# Editing a minibinder against RNA polymerase subunit sigma-24

The target is RNA polymerase subunit sigma-24 from Chloroflexota, possibly one domain of it.

Target sequence: MSDDPVQRRDLILLDQARAGDLNAFNDLVLCYQDLLYALVVRMVPDRDQASDAVQEAFFSAYRNMGSFRGGSVRSWLSRIAINAAMDAQRLRKRRPADPYPELEDDSWQPPATDADDPVTTSLRSERHRALNDALARITDDQRAAIVLFDVEGYDYAEIAQLTGVSLGTVKSRIHRGRLALRDRLADRMDLFRE

Starting binder, 80 residues: MRTREEYKREAREIRRRIRETDDVEELRSLLVRLNEIGKALRDDPEFRAVVDDAKDEVLRKILRNVQQSPEYLEAKRRDR

The two are predicted to dock like this:
């Protein structure tokens, strides 16, 4: 029954961080950075913006860890990351992306989706890339709803609470998002034949 | 006591079931369980790829069924 040693370890680390142990907080970051990035990058297709959102989520968690009231540390971090991802999308609308001149090297990159791994089967990589490209082409609200519902498994009520809209609006976004995503993948139907 | 091998065995069974079912509610339940296993094995990059592939498969199955949905046809008519 109690099979959550990871949750107990997370609570211990968080309690130590609240007492001032920065190494304990850094251990939480190491445990969760890849998980939160995987969540955020589907919502925020620009990898630099997704990385920034994950960093902002950890800064927010650090500043607000005194307000954690129990329950799942993972769920708490995921909520902060989802909120940071939605904020990143709104800030993008106010400022066009600056053209990065000719700088090919980013200072740091999170683990990628294996886009350049040498042994990835080409069909699996093409399917993954096509889905992510299609997700990038639907509206931000539809993408967030689809990722939370169909990819991450949140239910309607949880999404309504996270996004601040009515249950009916969540259902409409999921429905229309699925239609829009299907239309964007119509040219790639060879990826679904088998 | 759960071992890494027991988690990986359960994940392989979940992936097989994801391929076999078209029931959206079952697909979502399998996805939730797979995400729980992925958290237990979060330090294994090979397993993260397995979870990501399963998420893509679930999404693809959901999208394949939308084209045949009466809701899709009704929405297209109403939005015109």
């Amino acid at each position: 029954m109690s099979d959550d040693p990871v949750q107990r370890r997370d609570l211990i680390l968080l309690d130590q961080a609240r007492a001032g142990d920065l190494n304990a907080f850094n251990d939480l970051v190491l445990c969760y950075q890849d998980l939160l990035y995987a969540l955020v990058v589907r919502m925020v297709p620009d990898r630099d913006q997704a990385s920034d959102a994950v960093q902002e989520a950890f800064f927010s968690a650090y500043r607000n860890m005194g307000s954690f009231r129990g329950g799942s540390v993972r769920s708490w971090l995921s909520r902060i990351a989802i909120n940071a991802a939605m904020d990143a999308q709104r800030l993008r609308k106010r400022r066009p992306a600056d053209p990065y001149p000719e700088l090919e090297d980013d200072s740091w990159q999170p683990p990628a989706t294996d886009a350049d791994d040498p042994v990835t089967t080409s069909l699996r990589s093409e399917r993954h890339r096509a889905l992510n490209d299609a997700l990038a082409r639907i509206t931000d609200d539809q993408r967030a709803a689809i990722v939370l519902f169909d990819v991450e498994g949140y239910d309607y009520a949880e999404i309504a609470q996270l996004t601040g809209v009515s249950l009916g609006t969540v259902k409409s976004r999921i429905h229309r998002g699925r239609l829009a995503l299907r239309d964007r993948l119509a040219d790639r139907m060879d990826l679904f034949r088998e | 006591m759960r071992t890494r091998e027991e988690y990986k065995r359960e994940a392989r069974e979940i992936r097989r079931r994801i391929r076999e079912t078209d029931d959206v509610e079952e697909l979502r339940s399998l996805l939730v369980r797979l995400n729980e296993i992925g958290k237990a094995l979060r330090d294994d990059p090979e397993f993260r790829a397995v979870v990501d592939d399963a998420k893509d498969e679930v999404l693809r199955k959901i999208l394949r069924n939308v084209q045949q949905s009466p809701e899709y046809l009704e929405a297209k008519r109403r939005d015109r």

All the structures and binding effects described here are computed; none has been measured.

## N35F

What happens when N35, in the binder's helix 2, becomes phenylalanine? In the baseline this small polar residue only grazes the target's V151 and E152.

The edit comes out behind in the prediction, by a plain margin, and the baseline stays as it is. The model finds no dependable placement for the variant, so F35 has no contacts to read. A likely reason is that a large, wholly nonpolar side chain suits this polar spot poorly.

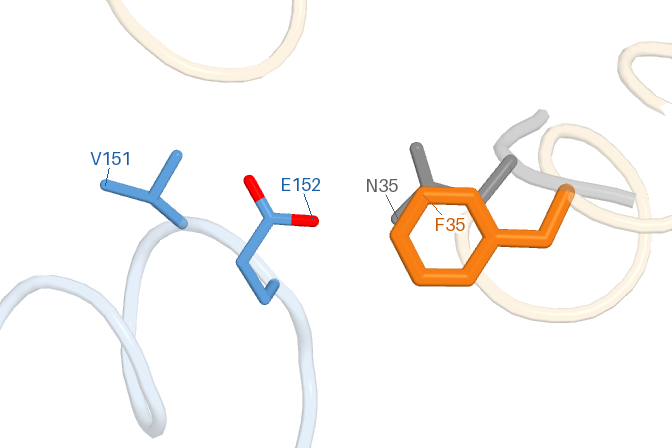
In this close-up of N35F, the variant is laid onto the earlier design's pose, with the old side chain gray, the new one orange and the target's V151 and E152 blue. Throughout, dashed lines are the polar contacts of just the one model drawn; some don't hold up in repeat predictions, and the text doesn't count them.

## R60V/S69T

What do two edits do together, one in helix 3 and one in a loop? The binder's R60 lies against the target's R127, L131 and F192, with its positive charge close to that of R127. S69 has no steady contact with the target.

The pair is predicted to be helpful, and by a large margin, so both edits enter the baseline. V60 now rests against L185, M189 and F192, while T69 only brushes R178. The whole pose also shifts: the binder's N35 now hydrogen-bonds to the backbone of V151, and its R64 to that of M189. Swapping a charge that faces another positive charge for a nonpolar side chain probably contributes, but the edits were never tried apart, so neither can claim the gain.

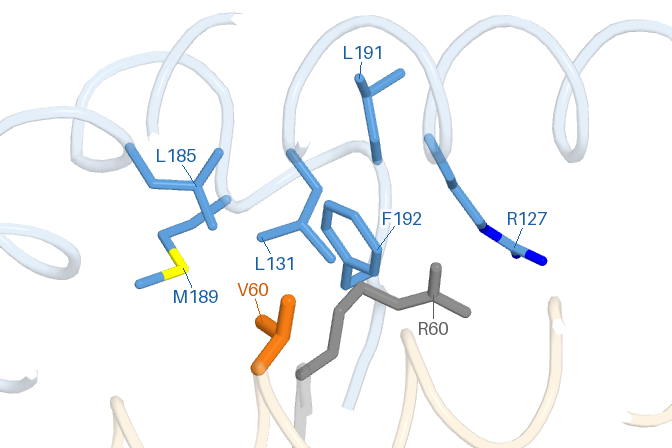
A close-up of R60V shows the target's R127, L131, L185, M189, L191 and F192.

## N35Y

How does tyrosine do at position 35, now that the pose has moved? In the new baseline, the side chain of N35 hydrogen-bonds to the backbone of the target's V151 and E152.

The predicted effect is neutral, and the baseline is kept. Y35 loses those hydrogen bonds and merely skims E152. Elsewhere, the binder's R28 gains a salt bridge with the target's D150, while D53 loses one with R127. The new salt bridge may offset part of what is lost.

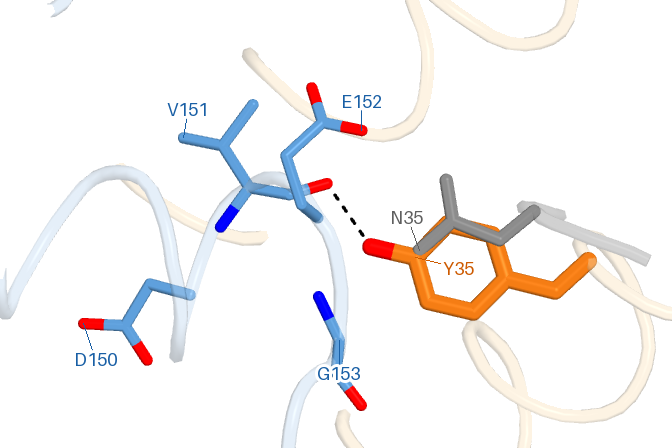
A close-up of N35Y shows the target's D150, V151, E152 and G153.

## L59R

Can the middle of helix 3 take a positive charge? The binder's L59 sits against the target's L131 and D150.

This edit is expected to hurt badly, and the baseline does not change. The variant has no trustworthy pose, so no contacts can be assigned to R59. The likely problem is a charged side chain replacing a nonpolar one beside L131.

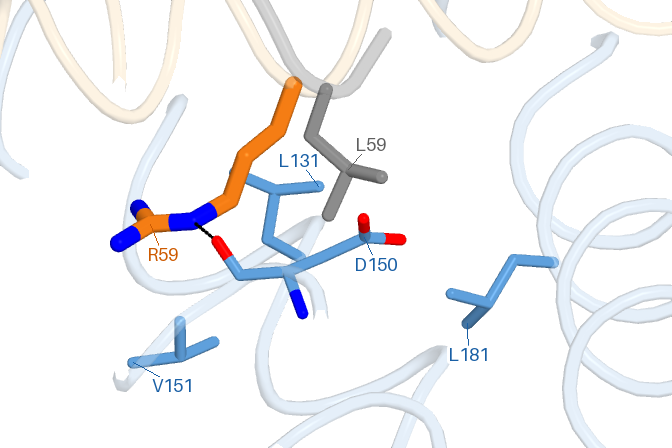
A close-up of L59R shows the target's L131, D150, V151 and L181.

## L59E/A75F

What if position 59 takes a negative charge instead, while A75 in helix 4 becomes phenylalanine? L59 still lies against the target's L131 and D150, and the small A75 touches H175.

The predicted effect is strongly negative, and neither edit is carried forward. Again the model offers no reliable placement, for E59 or for F75. An acid next to the target's D150 would plausibly be unwelcome, but the edits came together, so the share of each is unknown.

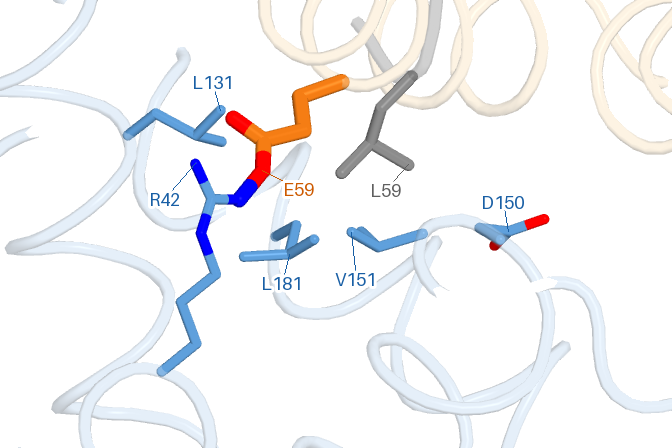
A close-up of L59E shows the target's R42, L131, D150, V151 and L181.

## L63F

Is a larger nonpolar side chain an alternative at position 63? One helical turn beyond L59, the binder's L63 rests against the target's R178, L181 and R182.

L63F falls far behind in the prediction, and the baseline holds. F63 meets the same three target residues, but its surroundings change: L59 loses its contact with L131, and R64 loses its hydrogen bonds to the backbone of M189 and F192. The extra bulk of phenylalanine may be disturbing its neighbors.

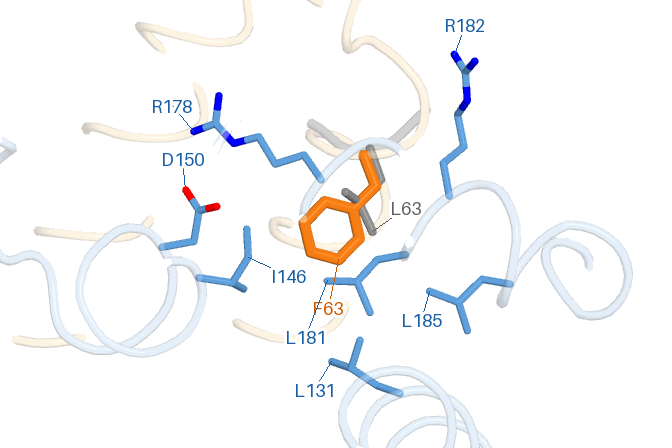
A close-up of L63F shows the target's L131, I146, D150, R178, L181, R182 and L185.

## R28N

Can a shorter, uncharged residue stand in for R28 in helix 2? The arginine lies against the target's F149 and hydrogen-bonds to its backbone.

The edit is predicted to be very harmful, so R28 remains. N28 hydrogen-bonds to R178 instead, the pose shifts, and N35 loses its hydrogen bonds to the backbone of V151 and E152. Asparagine is probably too short to replace what arginine does at F149.

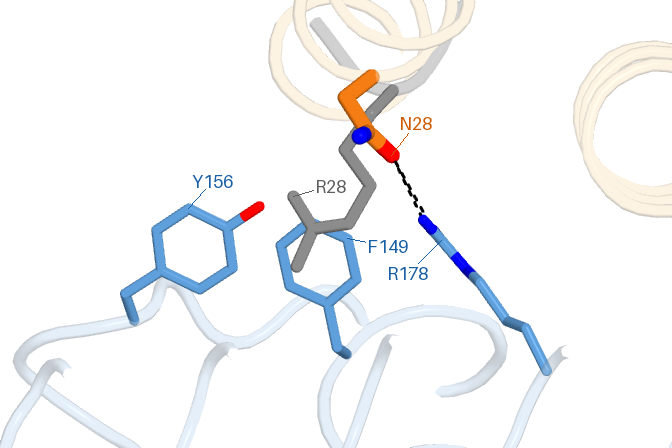
A close-up of R28N, with the old binder laid onto the new pose, shows the target's F149, Y156 and R178.

## G38L

What does leucine do in place of G38, near the end of helix 2? The glycine has no steady contact with the target.

L38 comes out plainly ahead in the prediction and joins the baseline. It makes no steady contact with the target either, so direct contacts don't explain the gain. Glycine is a flexible residue and leucine favors helices, so a steadier helix 2 is one possible reason. Other contacts change too: the binder's K55 gains a salt bridge with E152, while D53 loses one with R127.

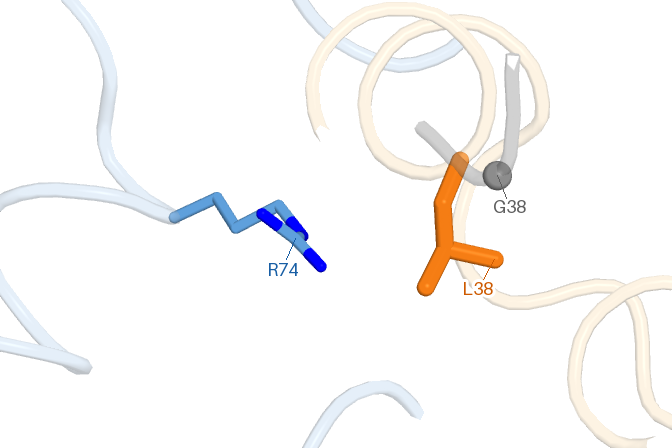
A close-up of G38L shows the target's R74.

## K39R

Does it matter which positive residue sits at position 39? The binder's K39, in helix 2, lies against the target's R74, another positive charge.

The predicted effect is close to nil, and lysine stays. R39 rests against R74 just as K39 does, with the same unfavorable pairing of charges. Since the edit preserves the charge, a small effect is unsurprising.

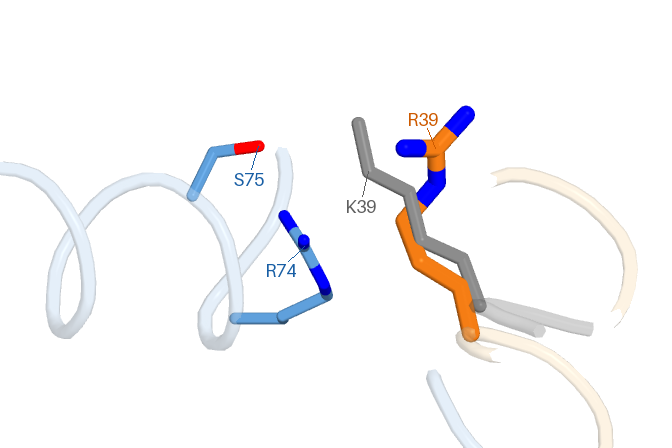
A close-up of K39R shows the target's R74 and S75.

## L31A

How much depends on the side chain of L31? This helix 2 leucine sits against the target's D150 and V151.

Cutting it back to alanine is predicted to be harmless, though it brings no gain, and the baseline keeps its leucine. A31 has no steady contact with the target, and R28 loses a hydrogen bond to the backbone of G153. The leucine's contacts may therefore add little to the predicted binding.

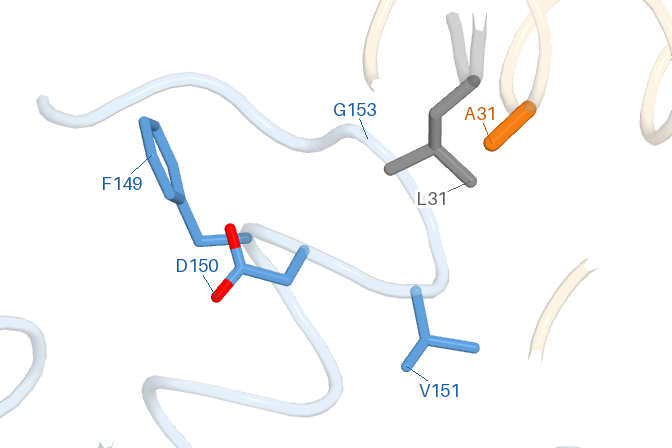
A close-up of L31A shows the target's F149, D150, V151 and G153.

## E74Y

Can an aromatic residue take the place of an acid in helix 4? The binder's E74 forms a salt bridge with the target's K171.

The variant ranks behind the baseline in the prediction, by a plain margin, and is not kept. Y74 turns to H175, touching it and hydrogen-bonding to it, while the nearby E71 loses its contacts with Y156. The new contacts probably don't make up for the lost salt bridge.

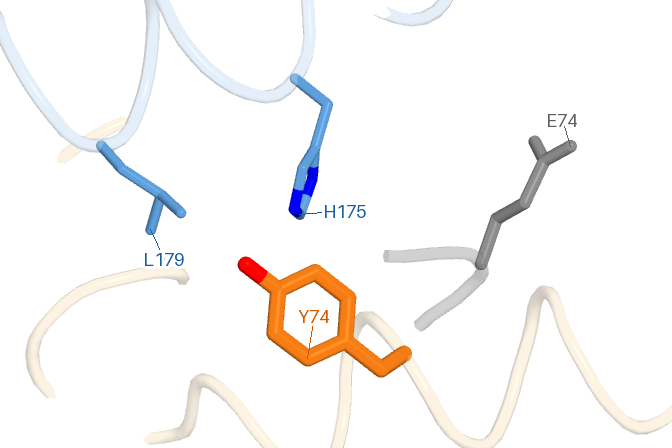
A close-up of E74Y, with the old binder laid onto the new pose, shows the target's H175 and L179.

## N35Y, with L38 in place

Does tyrosine at position 35 fare differently now that L38 is in the baseline? N35 still hydrogen-bonds to the backbone of the target's V151 and E152.

This time the edit is expected to hurt, and asparagine stays. Y35 swings to R74, resting against it and hydrogen-bonding to it. R28 again gains a salt bridge with D150, but now loses hydrogen bonds to the backbone of G153 and Y154. Those extra losses may be why the result is worse than before.

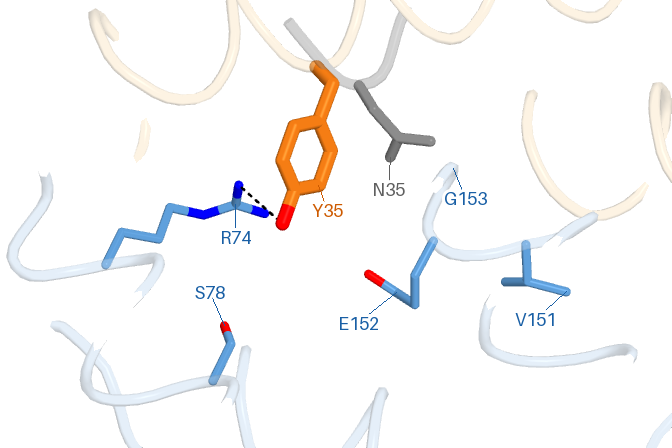
A close-up of N35Y on the newer baseline shows the target's R74, S78, V151, E152 and G153.

## E71G

What is left if E71 in helix 4 loses its side chain? The glutamate has a salt bridge with the target's R178, a hydrogen bond to Y156, and contacts with K171, I174 and H175.

Glycine is predicted to be harmful, to a plain degree, and the baseline is unchanged. G71 has no steady contact with the target. E74 also loses its salt bridge with K171, and A75 its contact with H175. Losing a negative charge among these positive residues is a probable cause.

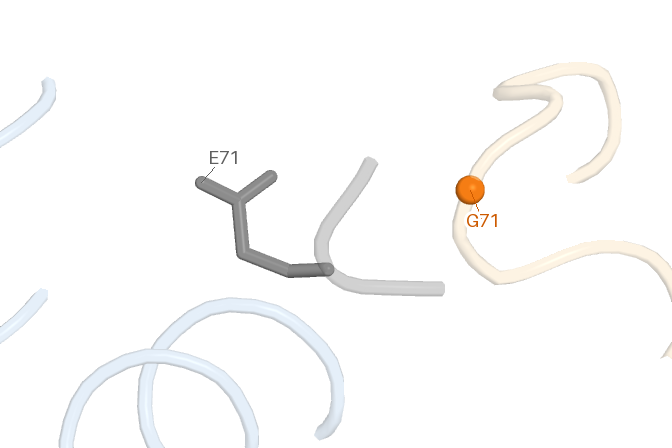
In this close-up of E71G, with the old binder laid onto the new pose, no target residue is close enough to be drawn.

## E46K

Does reversing a charge away from the interface have any effect? The binder's E46, at the start of helix 3, has no steady contact with the target.

The predicted effect is positive, by a plain margin, and K46 enters the baseline. Lysine doesn't reach the target either, and the only changes elsewhere are minor losses. The contacts don't explain this gain.

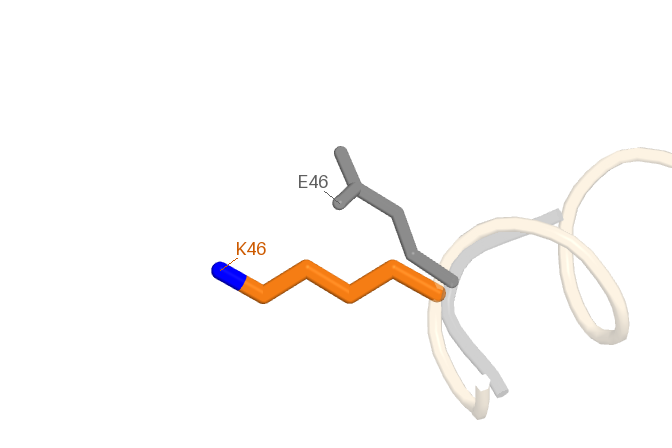
In this close-up of E46K, no target residue is close enough to be drawn.

## R64Y

Can tyrosine replace R64 in helix 3? The arginine hydrogen-bonds to the backbone of the target's M189 and rests against F192.

The two versions come out level in the prediction, so arginine stays. Y64 lies against M189 without the hydrogen bond. Its large aromatic surface may compensate for the lost polar contact.

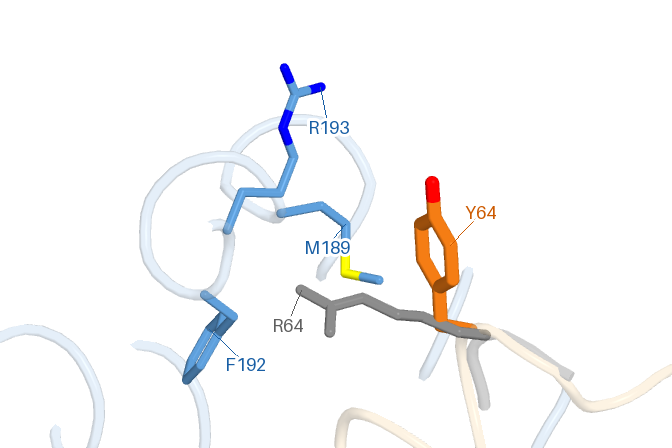
A close-up of R64Y shows the target's M189, F192 and R193.

## D53P

What does proline do at position 53, within helix 3? The binder's D53 touches the target's R124.

The edit is expected to hurt a great deal, and aspartate stays. The model gives no dependable pose, so P53 has no contacts to describe. Proline tends to break helices, and this helix carries much of the interface, which is the likely reason.

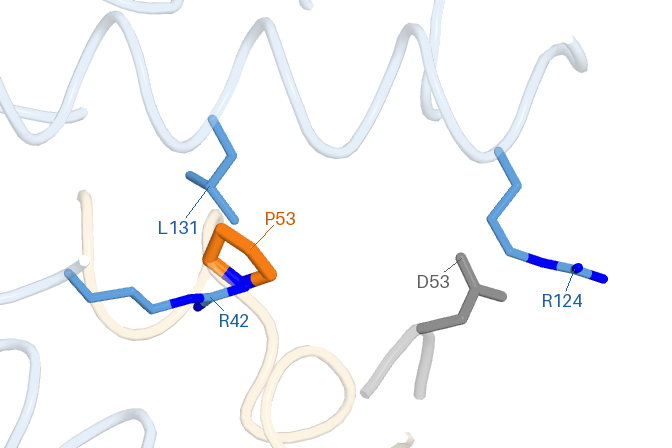
In this close-up of D53P, the variant is laid onto the earlier design's pose, with the target's R42, R124 and L131 shown.

## E57Q

What changes when E57, also in helix 3, loses its charge but keeps nearly the same size? The glutamate has no steady contact with the target.

Q57 is predicted to be helpful, plainly so, and is carried forward. It just reaches the target's R127 and F192. D53 regains a salt bridge with R127, while D56 loses a hydrogen bond to H128. These changes are small and mixed, so the reason remains unclear.

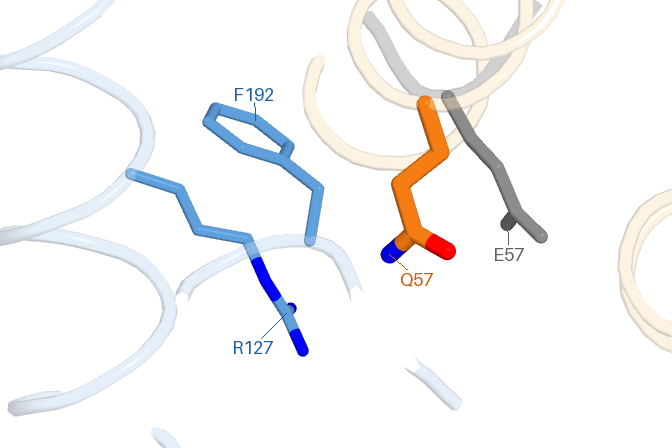
A close-up of E57Q shows the target's R127 and F192.

## Y72L

Does position 72 in helix 4 need its aromatic ring? The binder's Y72 rests against the target's H175.

Leucine falls far behind in the prediction, and the baseline keeps tyrosine. L72 has no steady contact with the target, and E71 loses its hydrogen bond to Y156. Leucine is nonpolar too, so the aromatic ring or the hydroxyl of tyrosine probably matters here.

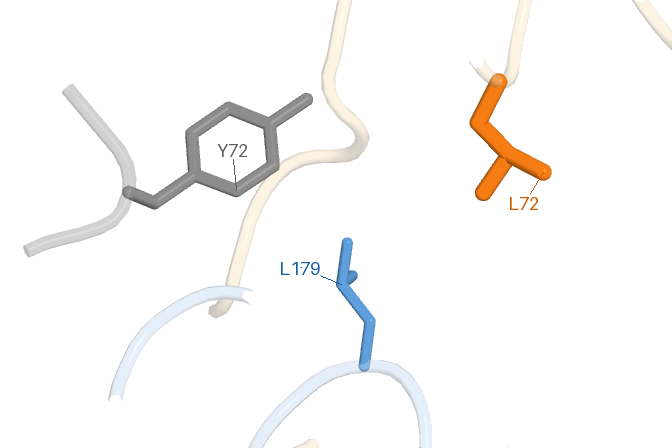
A close-up of Y72L, with the old binder laid onto the new pose, shows the target's L179.

## The final design

The best design carries R60V/S69T, G38L, E46K and E57Q, and is predicted to be far better than the start.

Final binder sequence: MRTREEYKREAREIRRRIRETDDVEELRSLLVRLNEILKALRDDPKFRAVVDDAKDQVLVKILRNVQQTPEYLEAKRRDR

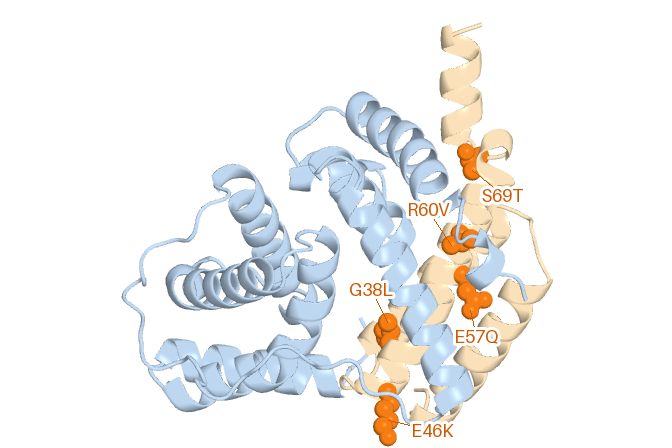
The whole final complex shows the target in pale blue and the binder in pale orange, with the side chains that differ from the start as orange spheres.

## What this target wants from a binder

The predictions favor a nonpolar core along helix 3. Position 59 calls for leucine, facing the target's L131, I146 and L181: arginine is predicted to fail there, and glutamate does too, though it was tried only alongside A75F. Position 63 also favors leucine, and phenylalanine appears too large. Valine at 60 looks better than an arginine near R127, with the caution that it arrived together with S69T. Proline is best kept out of this helix.

On helix 2, R28 should stay long and positively charged to serve F149 and the nearby backbone. Position 35 favors a small polar residue: phenylalanine is predicted to hurt, and tyrosine is at best neutral.

Helix 4 faces positively charged target residues, and the predictions favor keeping acids at 71 and 74, near R178 and K171. Position 72 favors tyrosine over leucine.

Some positions look forgiving. Alanine at 31, arginine at 39 and tyrosine at 64 each change little. Direct contact is not the whole story, either: the predicted gains at 38, 46 and 57 come with little or no new contact from the edited side chain, so residues at the edge of an interface are worth testing too.